The starting design is a helical minibinder of 65 residues that lays its first and third helices against an EthD domain-containing protein from Actinomycetota.

Target sequence: MATLTVLYTKPEADAEAFLAEYKSDHLPIAAKFPKMTSHTTTVFSGTPRGTEAPYYVMFVGTWASQEDMQAAMGDPSIMEASKHAMGMTQKYGNKAEMLIGDEA

Starting binder sequence: SNGNYALPKAIAELMLSNFKKQPPIEYNERVAALLEELLRLIAEDASYKEVKDSMDKLIEGVKAQ

The two are predicted to dock like this:
Amino acid sequence: MATLTVLYTKPEADAEAFLAEYKSDHLPIAAKFPKMTSHTTTVFSGTPRGTEAPYYVMFVGTWASQEDMQAAMGDPSIMEASKHAMGMTQKYGNKAEMLIGDEA
Amino acid sequence: SNGNYALPKAIAELMLSNFKKQPPIEYNERVAALLEELLRLIAEDASYKEVKDSMDKLIEGVKAQ
């Protein structure tokens, strides 16, 4: 089981607008990734010590295999999602990171 | 910097890596050139418009293959 994880930092201003745009506009684009078996989105509220989390939003998409996930990376939908995310981070001044993984 | 390009950079790197590693994925010279151009613009910290326009061309090229 293979995963794609994207982590977004919290915008210094308008974080709620970022989250709203993420949910209304970005997630429908991300739902189109071929053969993705499931996805989750997490909004972080903080650390166990009550301090601000290092990330604000986390996307995790899951595929049955690394082969399926790597094939999806060549599809136009992944590039369109990446372009939309770049537009959001440009607008709100936050950052994104992408990580690939396997089930342990 | 002119923007955060980590996501398009990571996707472009993965696509180019797959051309090198996977015999089942047919090498597309035009798509590879578009990927290299996007990565060049990102490395040069090009303007958001230049990076976005490069991504638009790449998306069209991927759709055409």

Every structure and binding outcome here is computed rather than measured.

The binder's first helix reaches the target's strands at Val6, Ala96, Met98 and Ile100. Its third helix follows a helical stretch of the target, covering Met79 and Met86 and forming salt bridges with Glu80 and Lys83. Each mutant is made from, and compared with, the best design so far, called the parent.

The first mutant changes valine 62 to lysine, at a position in the binder's third helix that rests on target Pro76. Versus the parent, it is predicted to bind far worse. No reliable bound arrangement emerges, perhaps because a long, charged side chain is a poor partner for the nonpolar proline ring. Valine stays.

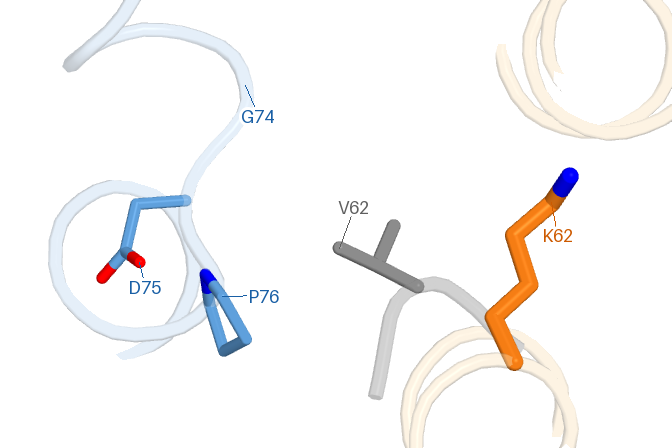
Valine 62 to lysine, overlaid on the parent's pose near target Gly74, Asp75 and Pro76, with the old side chain gray, the new one orange and target residues blue. Only one of the repeated predictions is pictured each time, with dashes for its possible hydrogen bonds; the discussion ignores those that don't recur across predictions.

In the first helix, asparagine 4 to tyrosine is paired with leucine 7 to tryptophan. Binder Asn4 touches target Lys95, while Leu7 lies against target Val6, Tyr8, Ala96 and Met98. If we introduce both, predicted binding holds about steady. Tyr4 meets target Thr89, Gln90 and Gly93, and Trp7 keeps target Val6 and Met98 while reaching Ala81, Ser82 and Ala85. The rings seem to trade one set of contacts for another, and neither is kept.

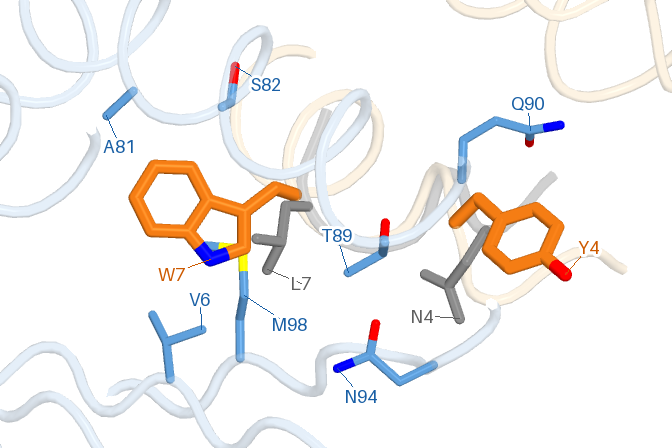
Leucine 7 to tryptophan and asparagine 4 to tyrosine, with target Val6, Ser82, Thr89, Gln90 and Met98.

The next mutant changes tyrosine 48 to glutamine and isoleucine 59 to arginine, both in the third helix. Tyr48 covers target Met86, Gly87 and Gln90, and Ile59 touches target Met79, Glu80 and Lys83. Predicted binding after these substitutions is greatly reduced, and the parent stands. The mutant cannot be placed with confidence. Both substitutions put polar groups beside a target methionine, so either could be responsible.

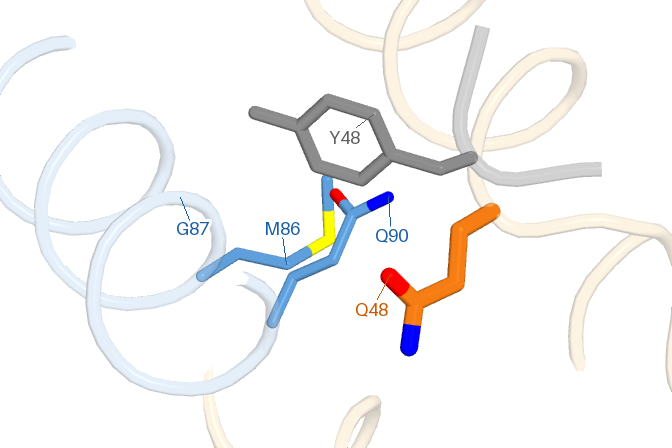
Tyrosine 48 to glutamine, with target Met86, Gly87 and Gln90.

Leucine 7 to valine shortens a side chain facing the target's strands, and the accompanying aspartate 56 to glycine alters the third-helix residue that pairs with target Lys83. With this pair, the binder ends up binding far worse in the prediction. There is no dependable pose to inspect, but shorter reach, a missing salt bridge and a helix loosened by glycine are all plausible causes. Both are dropped.

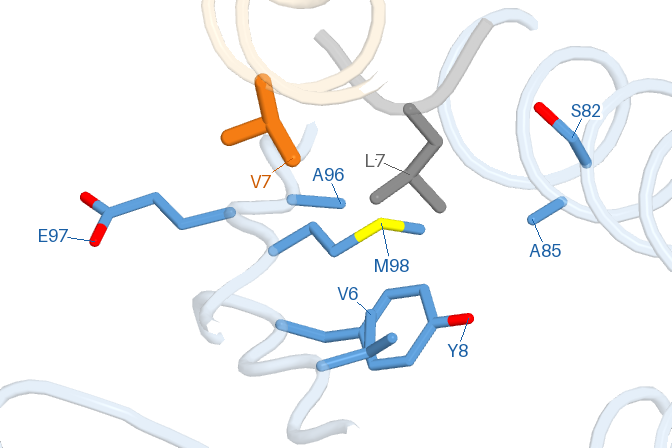
Leucine 7 to valine, overlaid on the parent's pose near target Val6, Tyr8, Ala96 and Met98.

Lysine 52 to tyrosine replaces a third-helix residue that only grazes target Lys83 and Met86. According to the prediction, this mutant binds much as the parent does. The ring settles against both residues, and binder Asn18 adds packing against target Gln70. The added contact brings no evident benefit, so lysine remains.

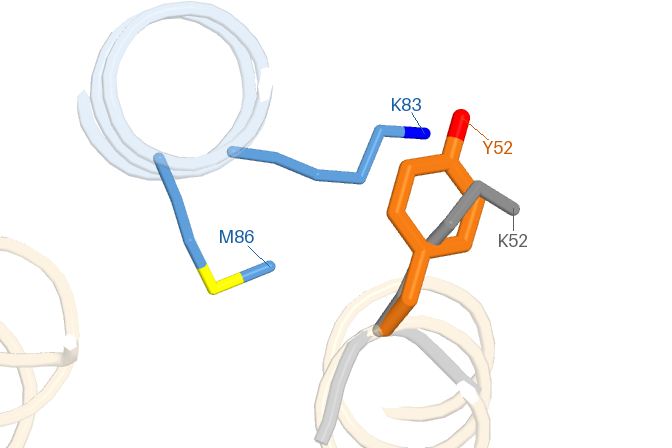
Lysine 52 to tyrosine, with target Lys83 and Met86.

Asparagine 4 to leucine and asparagine 18 to glutamine lie toward opposite ends of the first helix, where Asn4 touches target Lys95 and Asn18 hydrogen-bonds to target Gln70. Versus the parent, the mutant is predicted to bind about equally well. Leu4 turns to target Met86 and Gln90, while Gln18 preserves the hydrogen bond and leans on the same partner. The substitutions may each be neutral or may offset one another. The parent is unchanged.

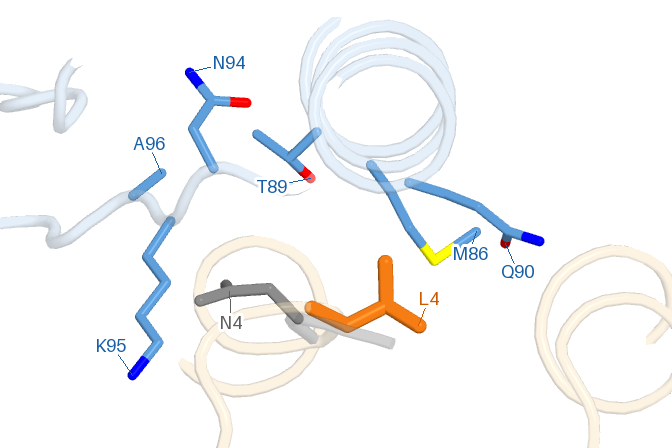
Asparagine 4 to leucine, with target Met86, Gln90 and Lys95.

Isoleucine 11 to valine removes one carbon from a residue midway along the first helix, against target Ile78 and Met98. If we introduce it, we see little change in modelled binding. Val11 retains both partners and adds target Met79, while binder Met55 shifts from target Ser82 to Met79. The extra carbon appears dispensable, but without a gain the parent keeps isoleucine.

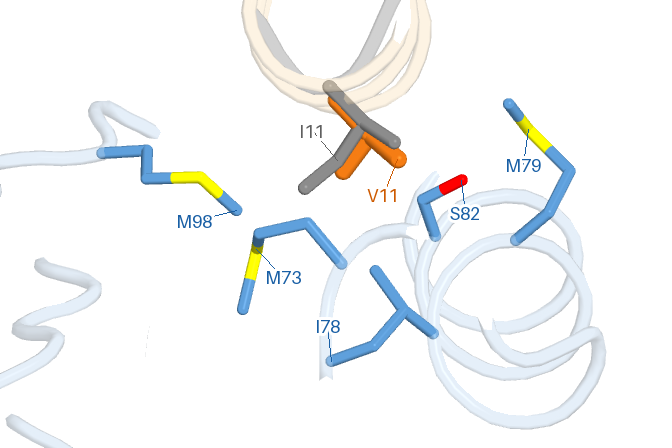
Isoleucine 11 to valine, with target Ile78, Met79, Ser82 and Met98.

Aspartate 56 to leucine exchanges the partner of target Lys83 for an uncharged side chain of similar shape. Computed binding after this substitution is sharply reduced, and no convincing complex forms. Leucine suits a helix, so the common thread with the earlier glycine mutant is probably the lost salt bridge. Aspartate is retained.

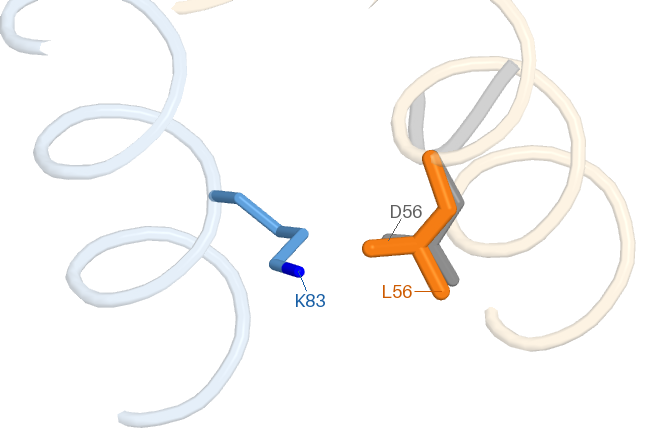
Aspartate 56 to leucine, overlaid on the parent's pose beside target Lys83.

Alanine 6 to lysine comes with valine 51 to alanine. Ala6, in the first helix, just brushes target Ala96, and Val51, in the third, presses on target Met86. The binder ends up with far weaker predicted binding, and the pair is set aside. Its placement is uncertain. Thinner packing around target Met86 is a reasonable explanation, although the new charge cannot be excluded.

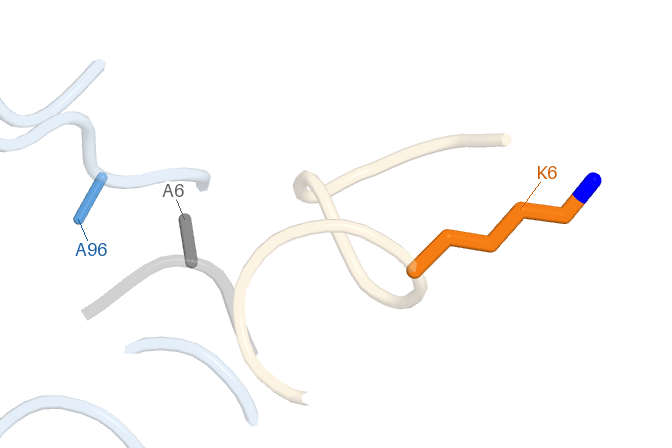
Alanine 6 to lysine, overlaid on the parent's pose beside target Ala96.

Asparagine 4 to leucine returns, now with leucine 58 to valine. Asn4 touches target Lys95, and Leu58, in the third helix, touches target Met79. According to the prediction, this mutant binds far better than the parent, and it becomes the new parent. Leu4 lies against target Met86 and Gln90, and Val58 still meets target Met79.

Contacts also shift along the first helix. Binder Ile11, Asn18 and Phe19 gain target Ser82, Met73 and Gly74, respectively. Binder Leu7 leaves target Tyr8, Met15 leaves target Gly74, and Asn18 loses its hydrogen bond to target Gln70. The smaller valine may let the helices seat differently. Leu4 gave no gain alongside Gln18, but neither substitution is tested alone, so the credit belongs to the pair.

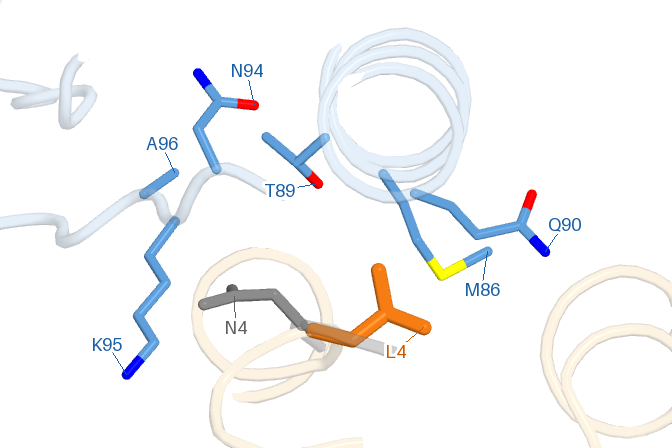
Asparagine 4 to leucine, with target Met86, Thr89, Gln90 and Lys95.

Leucine 35 to tyrosine is combined with isoleucine 59 to lysine. Leu35, in the second helix, scarcely reaches target Met79, whereas Ile59 sits against target Met79, Glu80 and Lys83. Versus the parent, the mutant is expected to bind far worse, and it is discarded. It has no well-defined pose. Like arginine earlier, lysine may be unwelcome so near the positive charge of target Lys83, though the tyrosine could also crowd the binder's helices.

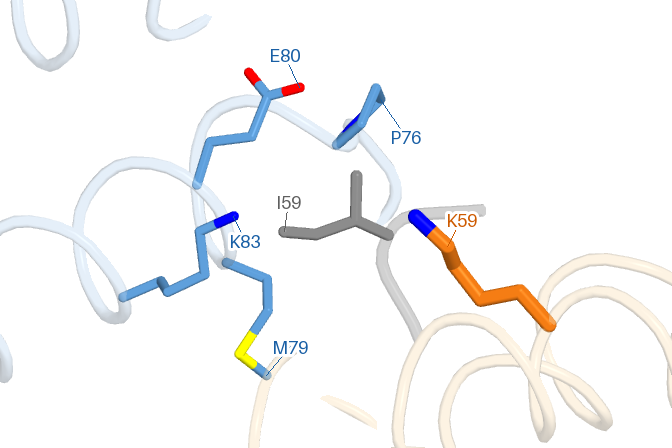
Isoleucine 59 to lysine, overlaid on the parent's pose near target Pro76, Met79, Glu80 and Lys83.

Phenylalanine 19 to tyrosine adds a hydroxyl to the first-helix ring beside target Gly74. If we introduce it, predicted binding stays about level. Tyr19 keeps that contact, and binder Met15 gains target Ile78. The hydroxyl seems to find no partner on the target, and phenylalanine stays.

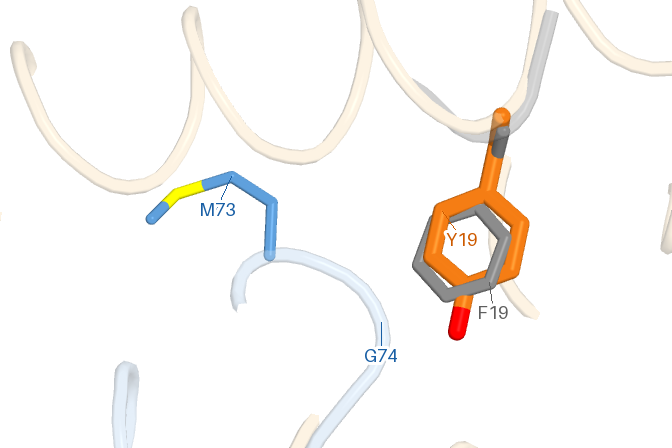
Phenylalanine 19 to tyrosine, with target Met73 and Gly74.

Glycine 3 to proline alters the start of the first helix, where the glycine has no consistent contact with the target. Binding after this substitution is improved in the prediction, and proline is carried forward. Pro3 rests against target Lys95, and binder Met15 gains target Ile78, although that contact brought no benefit in the preceding mutant. Proline fits well in the first turn of a helix, so it may help by stiffening the backbone as well as by adding nonpolar surface.

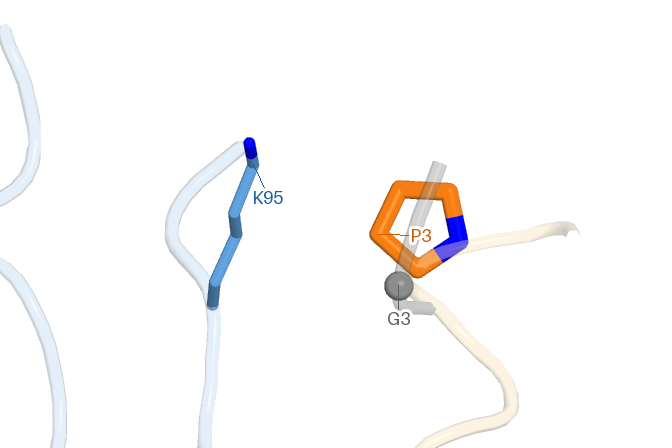
Glycine 3 to proline, with target Lys95.

Proline 3 to arginine puts a long, charged side chain at the same spot beside target Lys95. The binder ends up with weaker predicted binding, so proline remains. Arg3 still touches that lysine and hydrogen-bonds to the backbone of target Thr89 and Asn94, but binder Leu14 loses target Met98 and Met15 loses target Ile78. The new hydrogen bonds apparently do not repay the loss of proline's rigidity, which glycine also lacks.

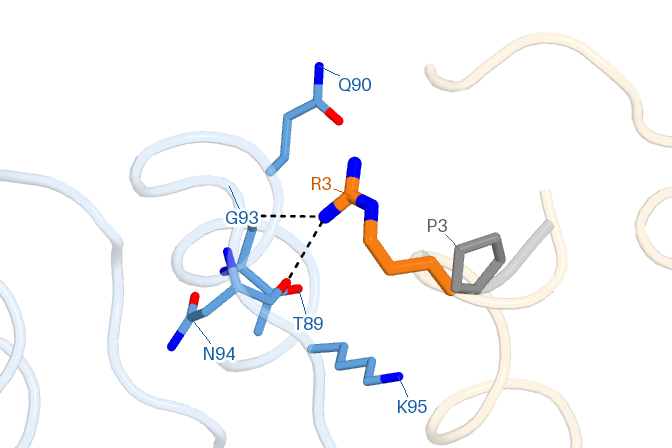
Proline 3 to arginine, with target Thr89, Asn94 and Lys95.

Leucine 4 to alanine and methionine 15 to lysine both fall in the first helix. Leu4 covers target Met86 and Gln90, and Met15 nestles among target Met73, Ile78 and Met79. According to the prediction, the mutant binds far worse than the parent, and neither substitution is kept. No trustworthy pose results. Burying a charge in that hydrophobic patch is likely to be costly, and alanine may give up useful packing too.

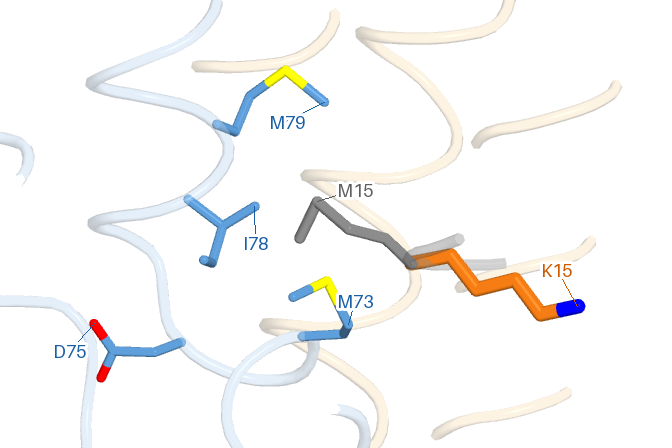
Methionine 15 to lysine, overlaid on the parent's pose near target Met73, Ile78 and Met79.

Leucine 14 to tyrosine is paired with isoleucine 59 to lysine. Leu14, in the first helix, contacts target Met73, Met98 and Ile100, and Ile59 contacts target Met79, Glu80 and Lys83. Versus the parent, predicted binding is far worse, and the parent stands. The binder adopts a different pose, in which Tyr14 hydrogen-bonds to target Gln66 and Asp102 and lies against Gln66, Met69 and Ile100, while Lys59 moves to target Gly74. Every mutant with a positive residue at position 59 has fared badly, which suggests a mismatch, but each carries a second substitution.

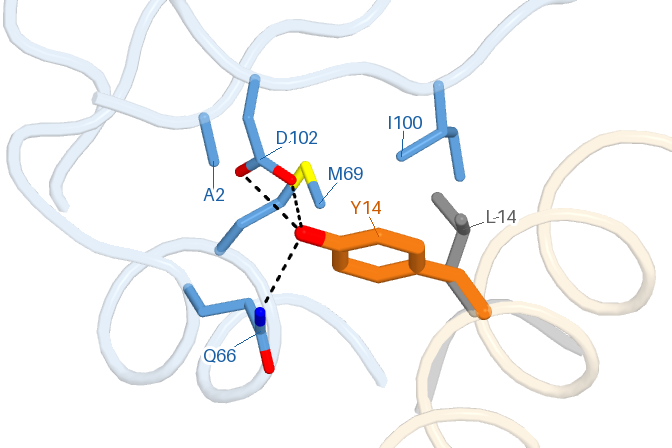
Leucine 14 to tyrosine, with the parent overlaid on the mutant's pose near target Gln66, Met69, Ile100 and Asp102.

Phenylalanine 19 to tyrosine appears again, now in the parent containing Pro3, where Phe19 still touches target Gly74. If we introduce it here, computed binding is essentially steady. Tyr19 makes no lasting contact with the target, which suggests that this ring contributes little directly. It is not adopted.

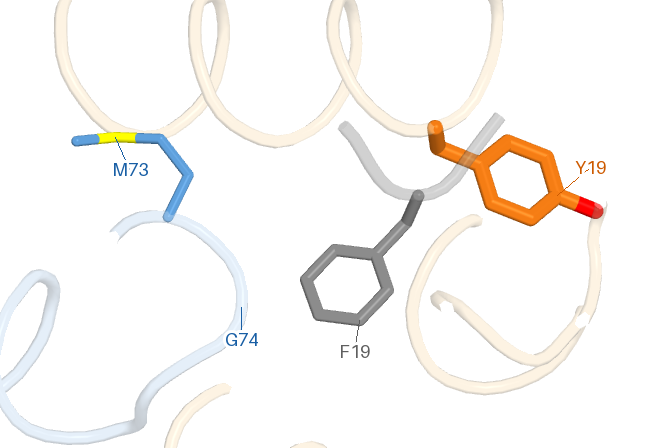
Phenylalanine 19 to tyrosine, beside target Met73 and Gly74.

Isoleucine 11 to threonine places a hydroxyl where the parent touches target Ile78, Met79, Ser82 and Met98. Predicted binding after this substitution is improved, and threonine joins the parent. Thr11 gives up target Met98, keeps the other partners and hydrogen-bonds to target Ser82. Binder Leu7 bonds to that serine through its backbone and touches target Glu97, and Asn18 bonds to the backbone of target Gln70. Meanwhile, binder Leu14 and Met15 lose target Met98 and Met73, respectively. Valine has nearly the same shape and was neutral in an earlier parent, so the hydroxyl is the likely source of the gain.

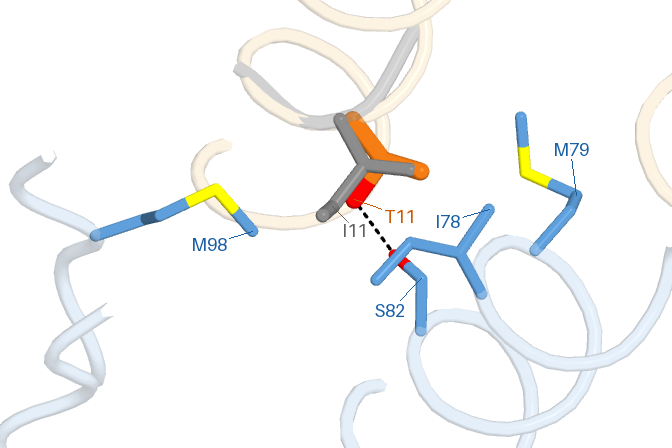
Isoleucine 11 to threonine, with target Ile78, Met79, Ser82 and Met98.

Asparagine 18 to tyrosine is combined with valine 62 to isoleucine. Asn18 hydrogen-bonds to target Gln70 and touches both it and Met73, while Val62 rests on target Asp75 and Pro76. The binder ends up binding far better in the prediction, and both substitutions are kept. Tyr18 spreads over target Gln70, Ala71, Met73 and Gly74 without the hydrogen bond, and Ile62 keeps the valine's partners. Binder Met15 regains target Met73, while Leu7 loses its links to target Ser82 and Glu97. Broader nonpolar coverage probably explains the gain, but the share due to each substitution is unknown.

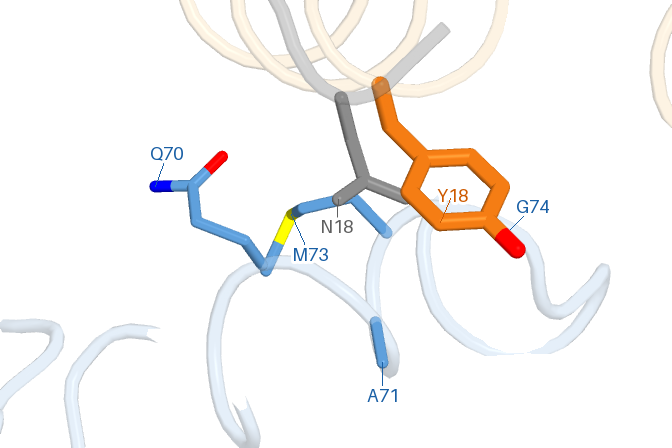
Asparagine 18 to tyrosine, with target Gln70, Ala71, Met73 and Gly74.

This mutant is the best of the series, with a confidently modelled interface and far better predicted binding than the starting design. It differs from the start at Pro3, Leu4, Thr11, Tyr18, Val58 and Ile62.

Final binder sequence: SNPLYALPKATAELMLSYFKKQPPIEYNERVAALLEELLRLIAEDASYKEVKDSMDKVIEGIKAQ

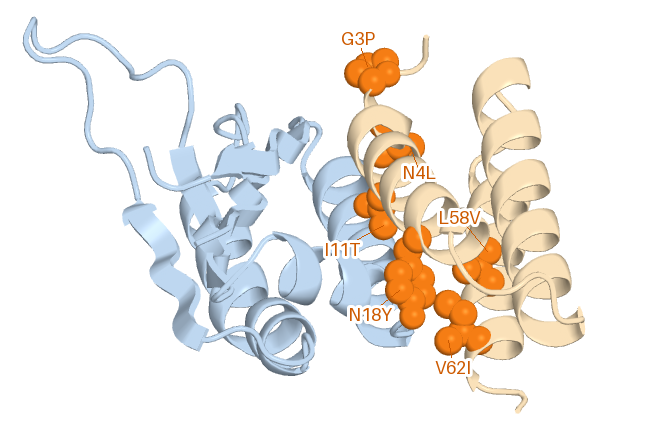
The final complex, with the target pale blue, the binder pale orange and the side chains that differ from the start as orange spheres.

Against this target, the predictions favor a largely nonpolar face fitted around a set of methionines. Binder Leu4, Tyr5, Pro8, Tyr48, Val51 and Met55 surround target Met86, while binder Met15, Leu38, Met55, Val58 and Ile59 gather around target Met79. Binder Leu7, Ala10 and Leu14 cover the strands at target Met98. Proline is preferred at binder position 3. Leucine at 4 with valine at 58 is favored as a pair, as is tyrosine at 18 with isoleucine at 62.

Polar groups are favored where they meet a specific partner, above all an acid at binder position 56 for target Lys83 and a small hydroxyl-bearing residue at 11 for target Ser82. Binder Lys63 also pairs with target Glu80, though no mutant tests its worth. The predictions argue against removing the acid at 56 or placing lysine at 62. Less certainly, because the evidence comes from double mutants, they disfavor positive charge at 15 or 59 and smaller or more polar side chains around target Met86. Extra contact alone, as with tyrosine at 52 or arginine at 3, is not enough to strengthen predicted binding.